Target, the C-terminal domain-containing protein of the bacterial TonB type: MTNLALLPMPVPSKVRPYTLVAVFEVDEQGHAKLLHFNESKDASYNKKIRAMLAEIRFRPATKPDGTPVRDTTSIVAEARL

Starting antibody Fv: VH: EVQLVESGGGLVKPGGSLRLSCAASGYTFRTEIMHWVRQAPGKGLEWIGYIFDKYKLKHYNEKFKTRFTISVDKAKNSAYLQMNSLRAEDTAVYYCTRLYTRFSGNSYWGQGTLVTVSS VL: DIQMTQSPSSLSASVGDRVTITCRASEDIDNDLAWYQQKPGKVPKLLIYDASKLQTGVPSRFSGTGSGTDYTLTISSLQPEDVATYFCQQNFYNDHTFGQGTKLEIK

Structure prediction before any mutation:
């Protein structure tokens, strides 16, 4: 499952261009844990990214019969020049 | 059961190149993050880089960024470490590994392959 | 770059002793820290993950504590088979940095 998100604003000029790809594991209850994201060049901005990622809500993946399952998903967000 | 098997190590002269391979069973490199780690004889562990092929993510320790390249062949379920411009200080056992995640203590290591860089 | 500093670099202790090894991160790593054991001639083995969670199959004499920048691995009663080098490793930042290692020997 892939979710779209907006980057924390303002995005520092030294970070641009930047495409955030963050990968989560989502449990059967919809609780999400961040597995990984491609850090930007700016350490302070990365802290803002982590704070935003902590707020994202997910619905769990399901089998065809509707049973929730643990699965991975990603979000993608872009800051162009 | 997860098994990771490194191969391709050996003796190489300074300035040479070598490609290490890591074959996996019970583990899928395309959909799982994988790391290369090395250990010089009698020394500590040194992280080289990772690849998360599904998401086209790679990241390298700055020390290796210009000389080493990590890739995945999804058809063969294999990962590679291409090493160029080798130096004596690159002599080490090289591991392909999945480091721990916050969800579980599952960590998988191969047995390592020895690279010796010497005249 | 995040630095992981282990202390001590080496340690000699007697069977039955309580052993403490510390690891300090240069920045807060939010408990995203692992401890590995590497016995002579073997590959590293995960002991502790997420700072304090014991990996399956690891004896209960091993424990991990800490938060923020300071973390501790404790062996409550040292056994002969615990002779190894111990490494901490952070997984919070993309540069998955290891500590330099602590060599543990029996007196």
């Amino acid at each position: 499952m892939t979710n779209l998100a907006l980057l924390p604003m303002p995005v520092p000029s030294k970070v641009r261009p930047y495409t955030l790809v963050a990968v989560f594991e989502v449990d059967e209850q919809g609780h999400a844990k961040l597995l990984h994201f491609n850090e930007s060049k700016d350490a302070s901005y990365n802290k803002k990214i982590r704070a935003m990622l902590a707020e994202i809500r997910f619905r769990p993946a399901t089998k065809p019969d509707g049973t929730p399952v643990r699965d991975t998903t990603s979000i993608v967000a872009e800051a162009r020049l | 059961e997860v098994q990771l098997v490194e191969s391709g190590g050996g003796l190489v002269k300074p300035g040479g190149s070598l490609r290490l391979s890591c074959a996996a069973s019970g583990y899928t490199f395309r959909t799982e993050i994988m790391h290369w780690v090395r250990q010089a004889p009698g020394k500590g562990l040194e992280w080289i880089g990772y690849i998360f092929d599904k998401y086209k993510l790679k990241h390298y320790n700055e020390k290796f960024k210009t000389r080493f390249t990590i890739s995945v062949d999804k058809a063969k379920n294999s990962a590679y470490l291409q090493m160029n411009s080798l130096r004596a200080e690159d002599t080490a056992v090289y591991y392909c590994t999945r480091l721990y995640t916050r969800f579980s203590g599952n960590s998988y290591w191969g047995q390592g392959t020895l690279v010796t860089v010497s005249s | 770059d995040i630095q992981m500093t282990q202390s001590p670099s080496s340690l000699s202790a007697s069977v039955g002793d309580r052993v403490t090894i510390t690891c300090r991160a240069s920045e807060d790593i939010d408990n995203d820290l692992a401890w590995y054991q590497q016995k002579p001639g073997k590959v590293p083995k995960l002991l502790i993950y997420d700072a304090s969670k014991l990996q399956t199959g690891v004896p209960s004499r091993f424990s991990g504590t800490g938060s923020g920048t300071d973390y501790t691995l404790t062996i409550s009663s040292l056994q002969p088979e615990d002779v190894a080098t111990y490494f901490c490793q952070q997984n919070f930042y993309n540069d998955h940095t290891f500590g330099q290692g602590t060599k543990l020997e029996i007196k």

Binder residues are marked HC (heavy chain) or LC (light chain), and unmarked residues belong to the target. Numbering runs sequentially along each chain. Every structure and binding outcome here is a computer prediction, not a measurement.

The site lies mostly on the target's strands. At the start, HC Phe52, HC Tyr55 and HC Leu57 cover the hydrophobic patch around Val21 and Val23, while HC Tyr50 hydrogen-bonds to His36. HC Phe103 rests on Leu35, and the light chain reaches Phe37, Glu39 and the helical residue Arg50.

The first mutant, HC R102W in CDR-H3, scores far above the starting design. The arginine only grazes Lys33, a residue of like charge. The tryptophan lies against Glu25, Asp27, His31, Ala32 and Lys33, and its backbone hydrogen-bonds to Glu25. A broad, neutral ring probably suits this surface better. The pose also shifts, taking HC Phe103 off Leu35 and bringing HC Tyr55 to Thr72 and Thr73. This mutant becomes the current lead.

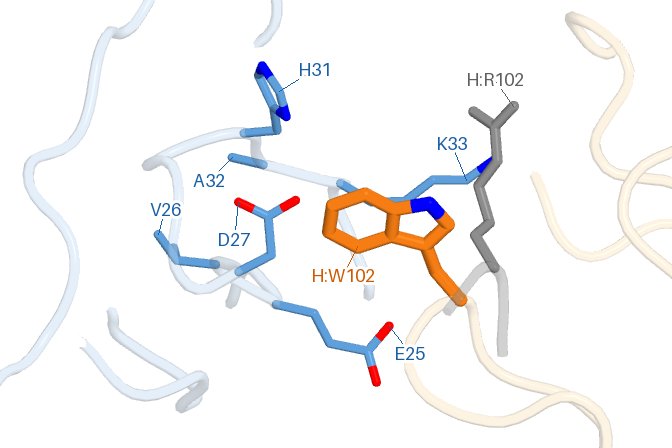
HC R102W (old side chain gray, new orange) near target Glu25, His31 and Lys33 (blue), with the old binder superimposed on the new pose. The close-ups each come from a single predicted structure, whose polar contacts are dashed; the description keeps to bonds found in a majority of the models.

With HC F103Y + LC Y93Q, in CDR-H3 and CDR-L3, computed binding goes down. HC Tyr103 keeps Glu25 and Arg70 but loses the phenylalanine's contacts with Val26, Asp27 and Asp71. LC Gln93 still touches Arg50, although neighboring LC Phe92 loses its hydrogen bond there. Either edit could be responsible.

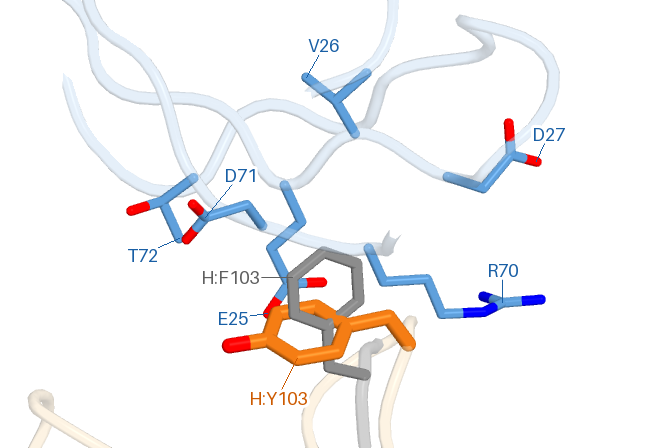
HC F103Y near target Glu25, Val26, Arg70 and Asp71.

HC Y50S + HC F103Y scores below the current lead. In CDR-H2, the short serine hardly reaches His36, giving up the tyrosine's packing and hydrogen bond. HC Tyr103 again covers less of the target than phenylalanine. Its hydroxyl may fit poorly, but neither mutant isolates that edit.

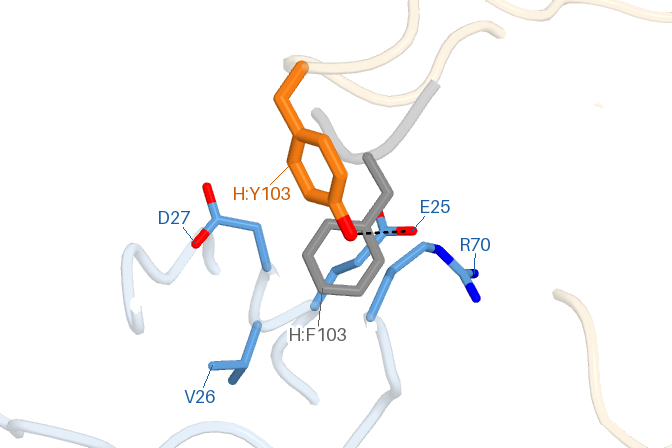
HC F103Y near target Glu25 and Arg70, with the old binder superimposed on the new pose.

The CDR-H2 mutant HC H59N is less likely to bind, by the model. The histidine merely brushes His36, and the asparagine makes no lasting contact. So small a difference does not readily explain the drop.

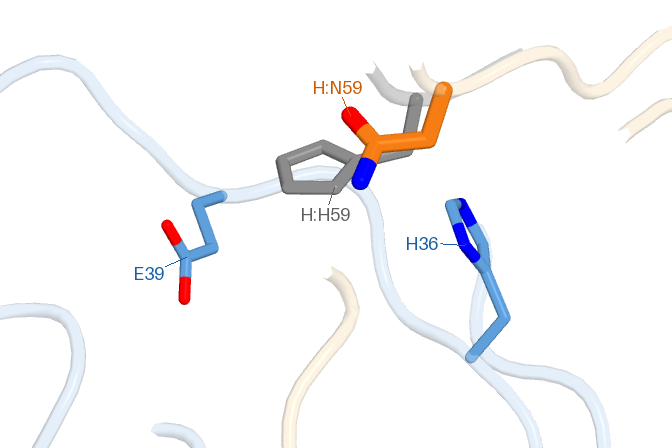
HC H59N with target His36 and Glu39.

For HC L57S + LC Y93E, computed binding falls steeply. In CDR-H2, serine gains a hydrogen bond to His36 but loses leucine's hydrophobic contact with Val21. The glutamate stays on Arg50, adding a salt bridge to it and a contact with Leu34. The new polar bonds may not repay the removal of two largely nonpolar side chains, though the edits' shares are unknown.

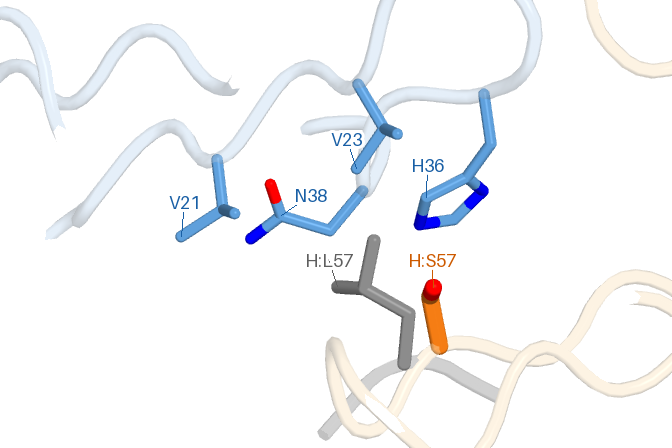
HC L57S with target Val21, Val23 and His36.

HC aside, the CDR-L3 edit LC F92L scores far below the current lead. Phenylalanine lies against Arg50 and holds it through a backbone hydrogen bond, whereas leucine makes no stable contact. A flat aromatic face is a good partner for arginine and may help position this loop. Elsewhere, HC Trp102 loses packing against Glu25 and Asp27.

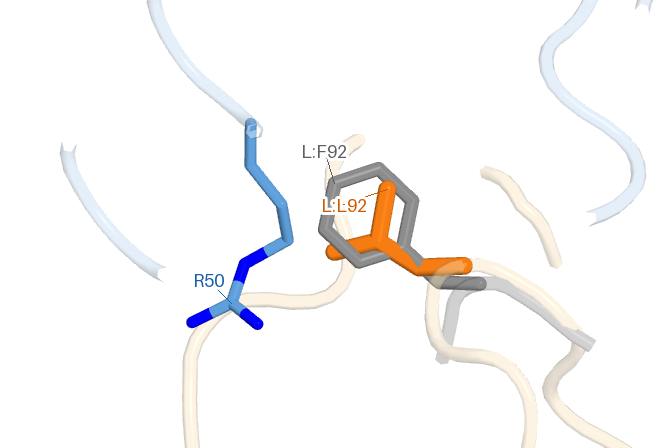
LC F92L beside target Arg50.

With HC L57V, computed binding goes up. Leucine touches Val21 and His36, while valine keeps only His36, so the contacts do not explain the gain. A compact hydrophobic side chain may simply be easier to accommodate. The edit joins HC R102W in the current lead.

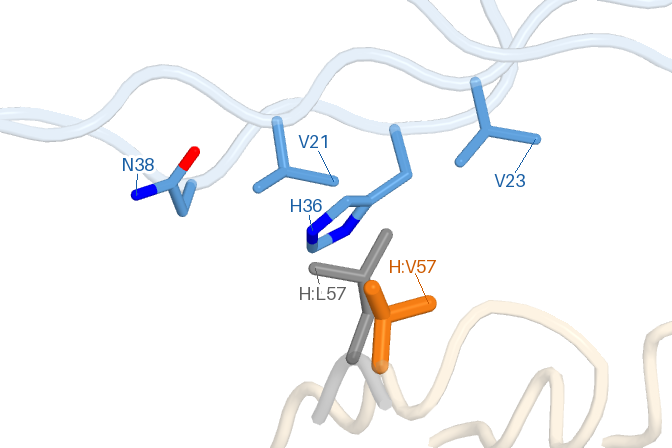
HC L57V with target Val21, Val23 and His36.

HC F103L scores about level with the current lead and is not kept. Leucine retains Glu25 and Arg70 while letting go of Val26 and Asp71. This suggests that a nonpolar side chain can serve here without a ring.

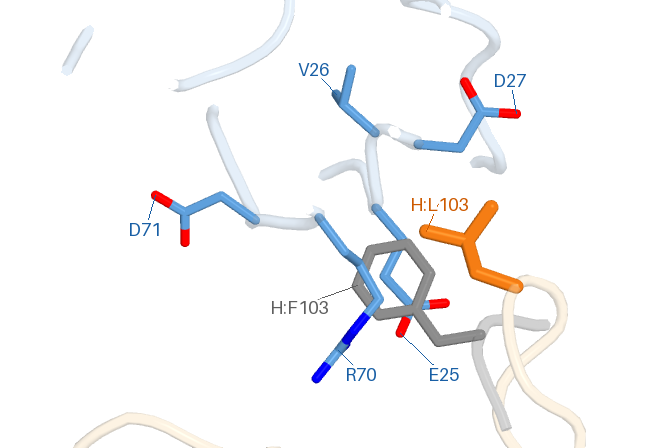
HC F103L near target Glu25, Val26, Arg70 and Asp71.

HC Y55D + HC W102F is much less likely to bind, by the model. In CDR-H2, the tyrosine spans Val23, Thr72, Thr73 and Ser74, but aspartate offers only a hydrogen bond to Ser74. HC Phe102 preserves the backbone bond to Glu25, yet its packing shrinks to Lys33. Both edits remove aromatic surface, and either could account for the loss.

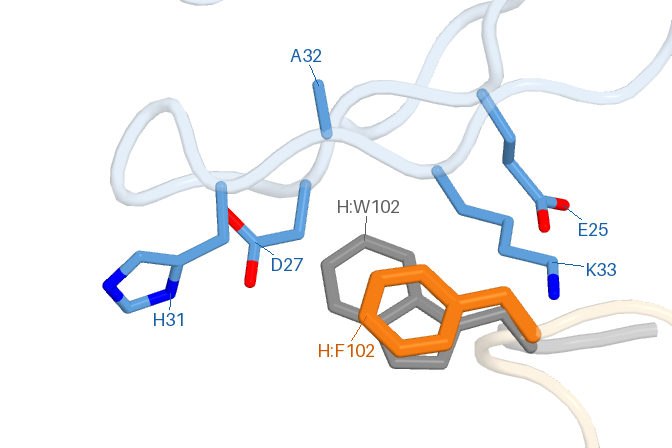
HC W102F near target Glu25, His31, Ala32 and Lys33.

HC F52M, in CDR-H2, leaves computed binding about unchanged. Methionine covers Val23 and Leu35 as phenylalanine does, and exchanges Thr72 for His36. Keeping that hydrophobic cover may be enough, even as HC Trp102 loses its bond to Glu25. The current lead retains phenylalanine.

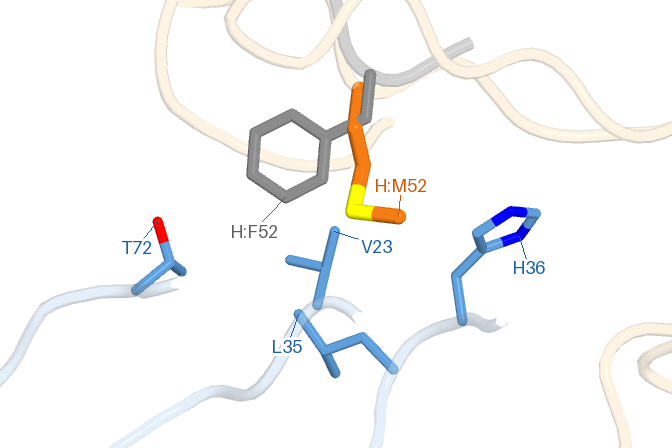
HC F52M with target Val23, Leu35, His36 and Thr72.

The mutant HC Y55F scores much like the current lead and is set aside. Phenylalanine loses the tyrosine's hydrogen bonds to Thr72 and Thr73 but lies against the same residues. The ring therefore seems to matter more than the hydroxyl, although new bonds from HC Lys54 to Asp71 and Thr72 may compensate.

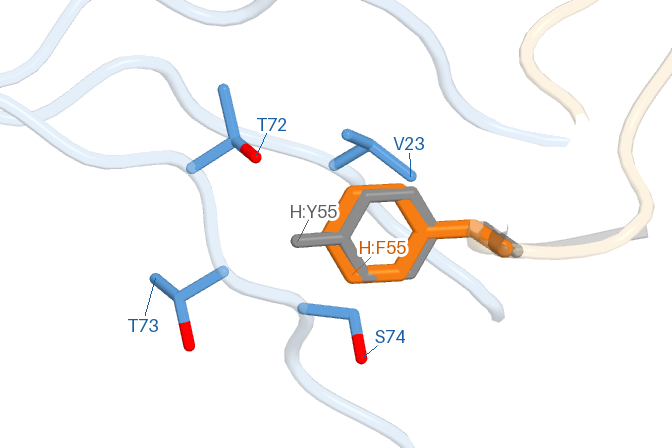
HC Y55F with target Val23, Thr72, Thr73 and Ser74.

HC I33W + HC F52Y is more likely to bind, by the model. In CDR-H1, the isoleucine has no steady contact, whereas the larger tryptophan reaches Val23, Leu35 and His36, plausibly filling a gap. HC Tyr52 leaves Leu35, stays on Val23 and Thr72, and adds a hydrogen bond to Thr72. HC Lys54 also forms a salt bridge with Asp71. This mutant cannot separate the two edits, and both enter the current lead.

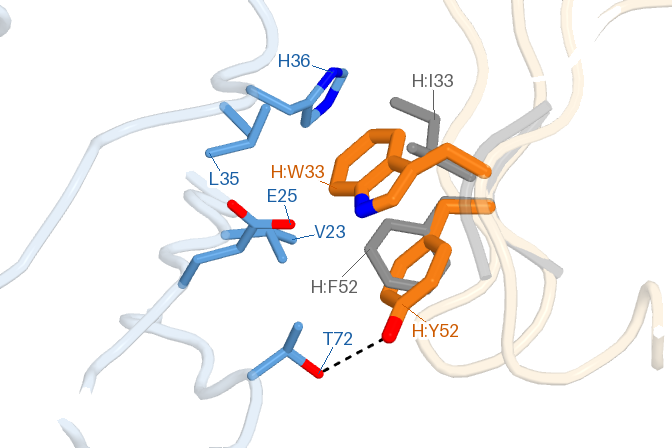
HC I33W + HC F52Y with target Val23, Leu35, His36 and Thr72.

With HC Y55Q, computed binding goes down sharply. Glutamine touches Val23 and hydrogen-bonds to the Thr72 backbone and to Ser74, but the ring's packing from Thr72 to Ser74 is gone, as is a bond to the Met1 backbone. Given that phenylalanine is tolerated, hydrogen bonds appear to be a poor substitute for the ring.

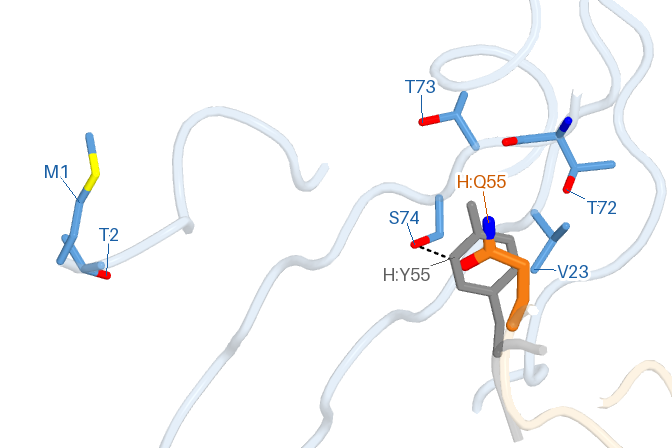
HC Y55Q with target Met1, Val23, Thr72 and Ser74.

HC V57I scores below the current lead. Both side chains touch Val23 and His36, so the contacts offer no explanation. Since valine also outscores leucine, the position may have little room for an extra carbon.

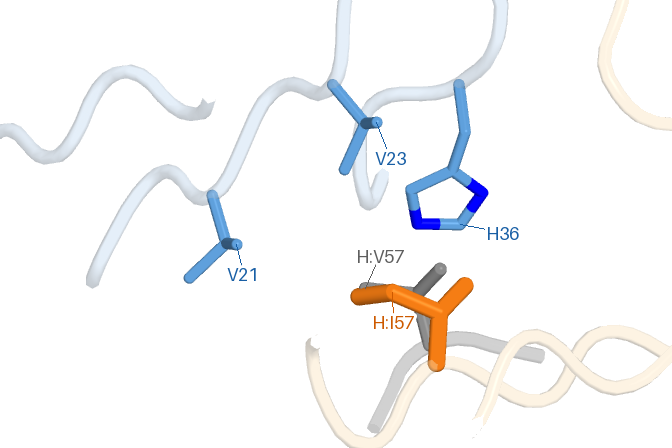
HC V57I with target Val21, Val23 and His36.

HC Y55R is far less likely to bind, by the model. The mutant cannot be placed on the target reliably, so its contacts are unknown. A flexible, charged side chain presumably cannot reproduce the tyrosine's fit over Val23 and Thr72 to Ser74, in line with the other nonaromatic replacements.

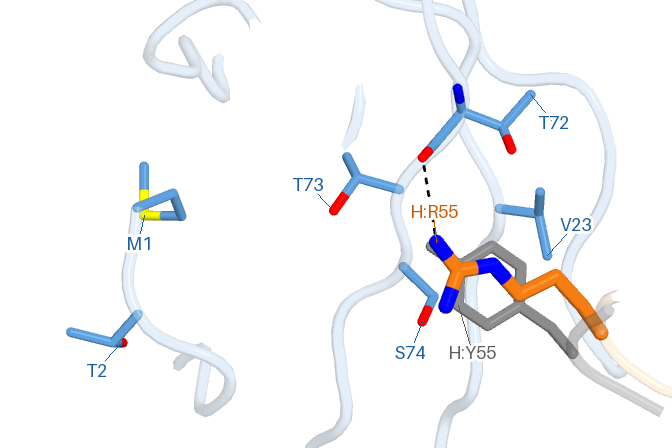
HC Y55R with target Val23, Thr72, Thr73 and Ser74.

For HC W33L, computed binding goes down. Like the original isoleucine before its replacement, leucine fails to keep hold of Val23, Leu35 or His36, and HC Lys54 loses its bonds to Asp71 and Thr72. Because HC Tyr52 is still present, this comparison shows that the tryptophan makes its own contribution, probably through its reach.

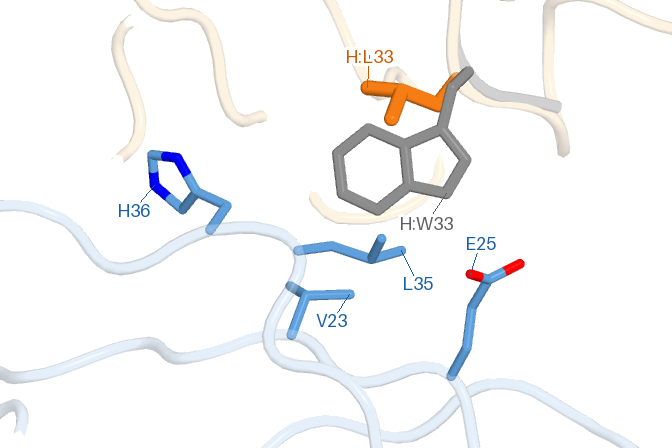
HC W33L with target Val23, Leu35 and His36.

The best design overall carries HC I33W + HC F52Y + HC L57V + HC R102W. It scores far above the start, and its interface is predicted with confidence.

Final sequence: VH: EVQLVESGGGLVKPGGSLRLSCAASGYTFRTEWMHWVRQAPGKGLEWIGYIYDKYKVKHYNEKFKTRFTISVDKAKNSAYLQMNSLRAEDTAVYYCTRLYTWFSGNSYWGQGTLVTVSS VL: DIQMTQSPSSLSASVGDRVTITCRASEDIDNDLAWYQQKPGKVPKLLIYDASKLQTGVPSRFSGTGSGTDYTLTISSLQPEDVATYFCQQNFYNDHTFGQGTKLEIK

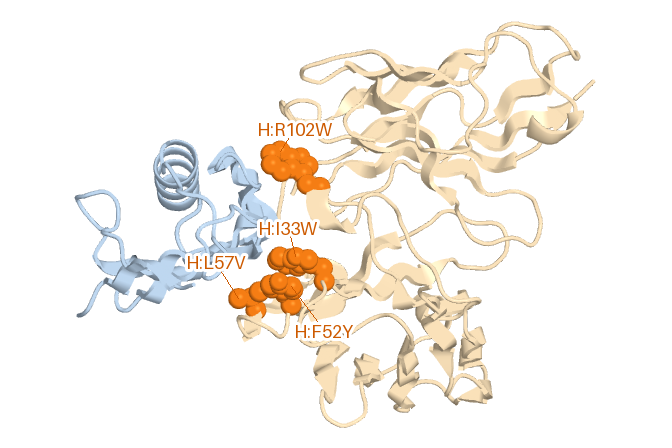
The final complex, with the target pale blue, the binder pale orange and the side chains that differ from the start as orange spheres.

Against this target, the predictions favor broad aromatic side chains laid across the strands. Tryptophan suits HC 102, over His31 to Lys33, and HC 33, over Val23, Leu35 and His36. HC 55 calls for tyrosine or phenylalanine along Thr72 to Ser74, while HC 57 does best with compact valine. There is more latitude at HC 52 and HC 103, which tolerate methionine and leucine respectively.

Polar contacts surround this core in the final model. HC Tyr50 hydrogen-bonds to His36, and salt bridges, untested by any edit, join HC Lys54 to Asp71, HC Arg98 to Glu25 and LC Asp32 to Lys33. The predictions also favor keeping HC His59 and the aromatic pair LC Phe92 and LC Tyr93, of which the tyrosine holds Arg50 in the final pose. They argue against nonaromatic polar residues at HC 55, leucine at HC 33 or LC 92, and extra bulk at HC 57, and they give little support to trading packing surface for a new hydrogen bond or salt bridge.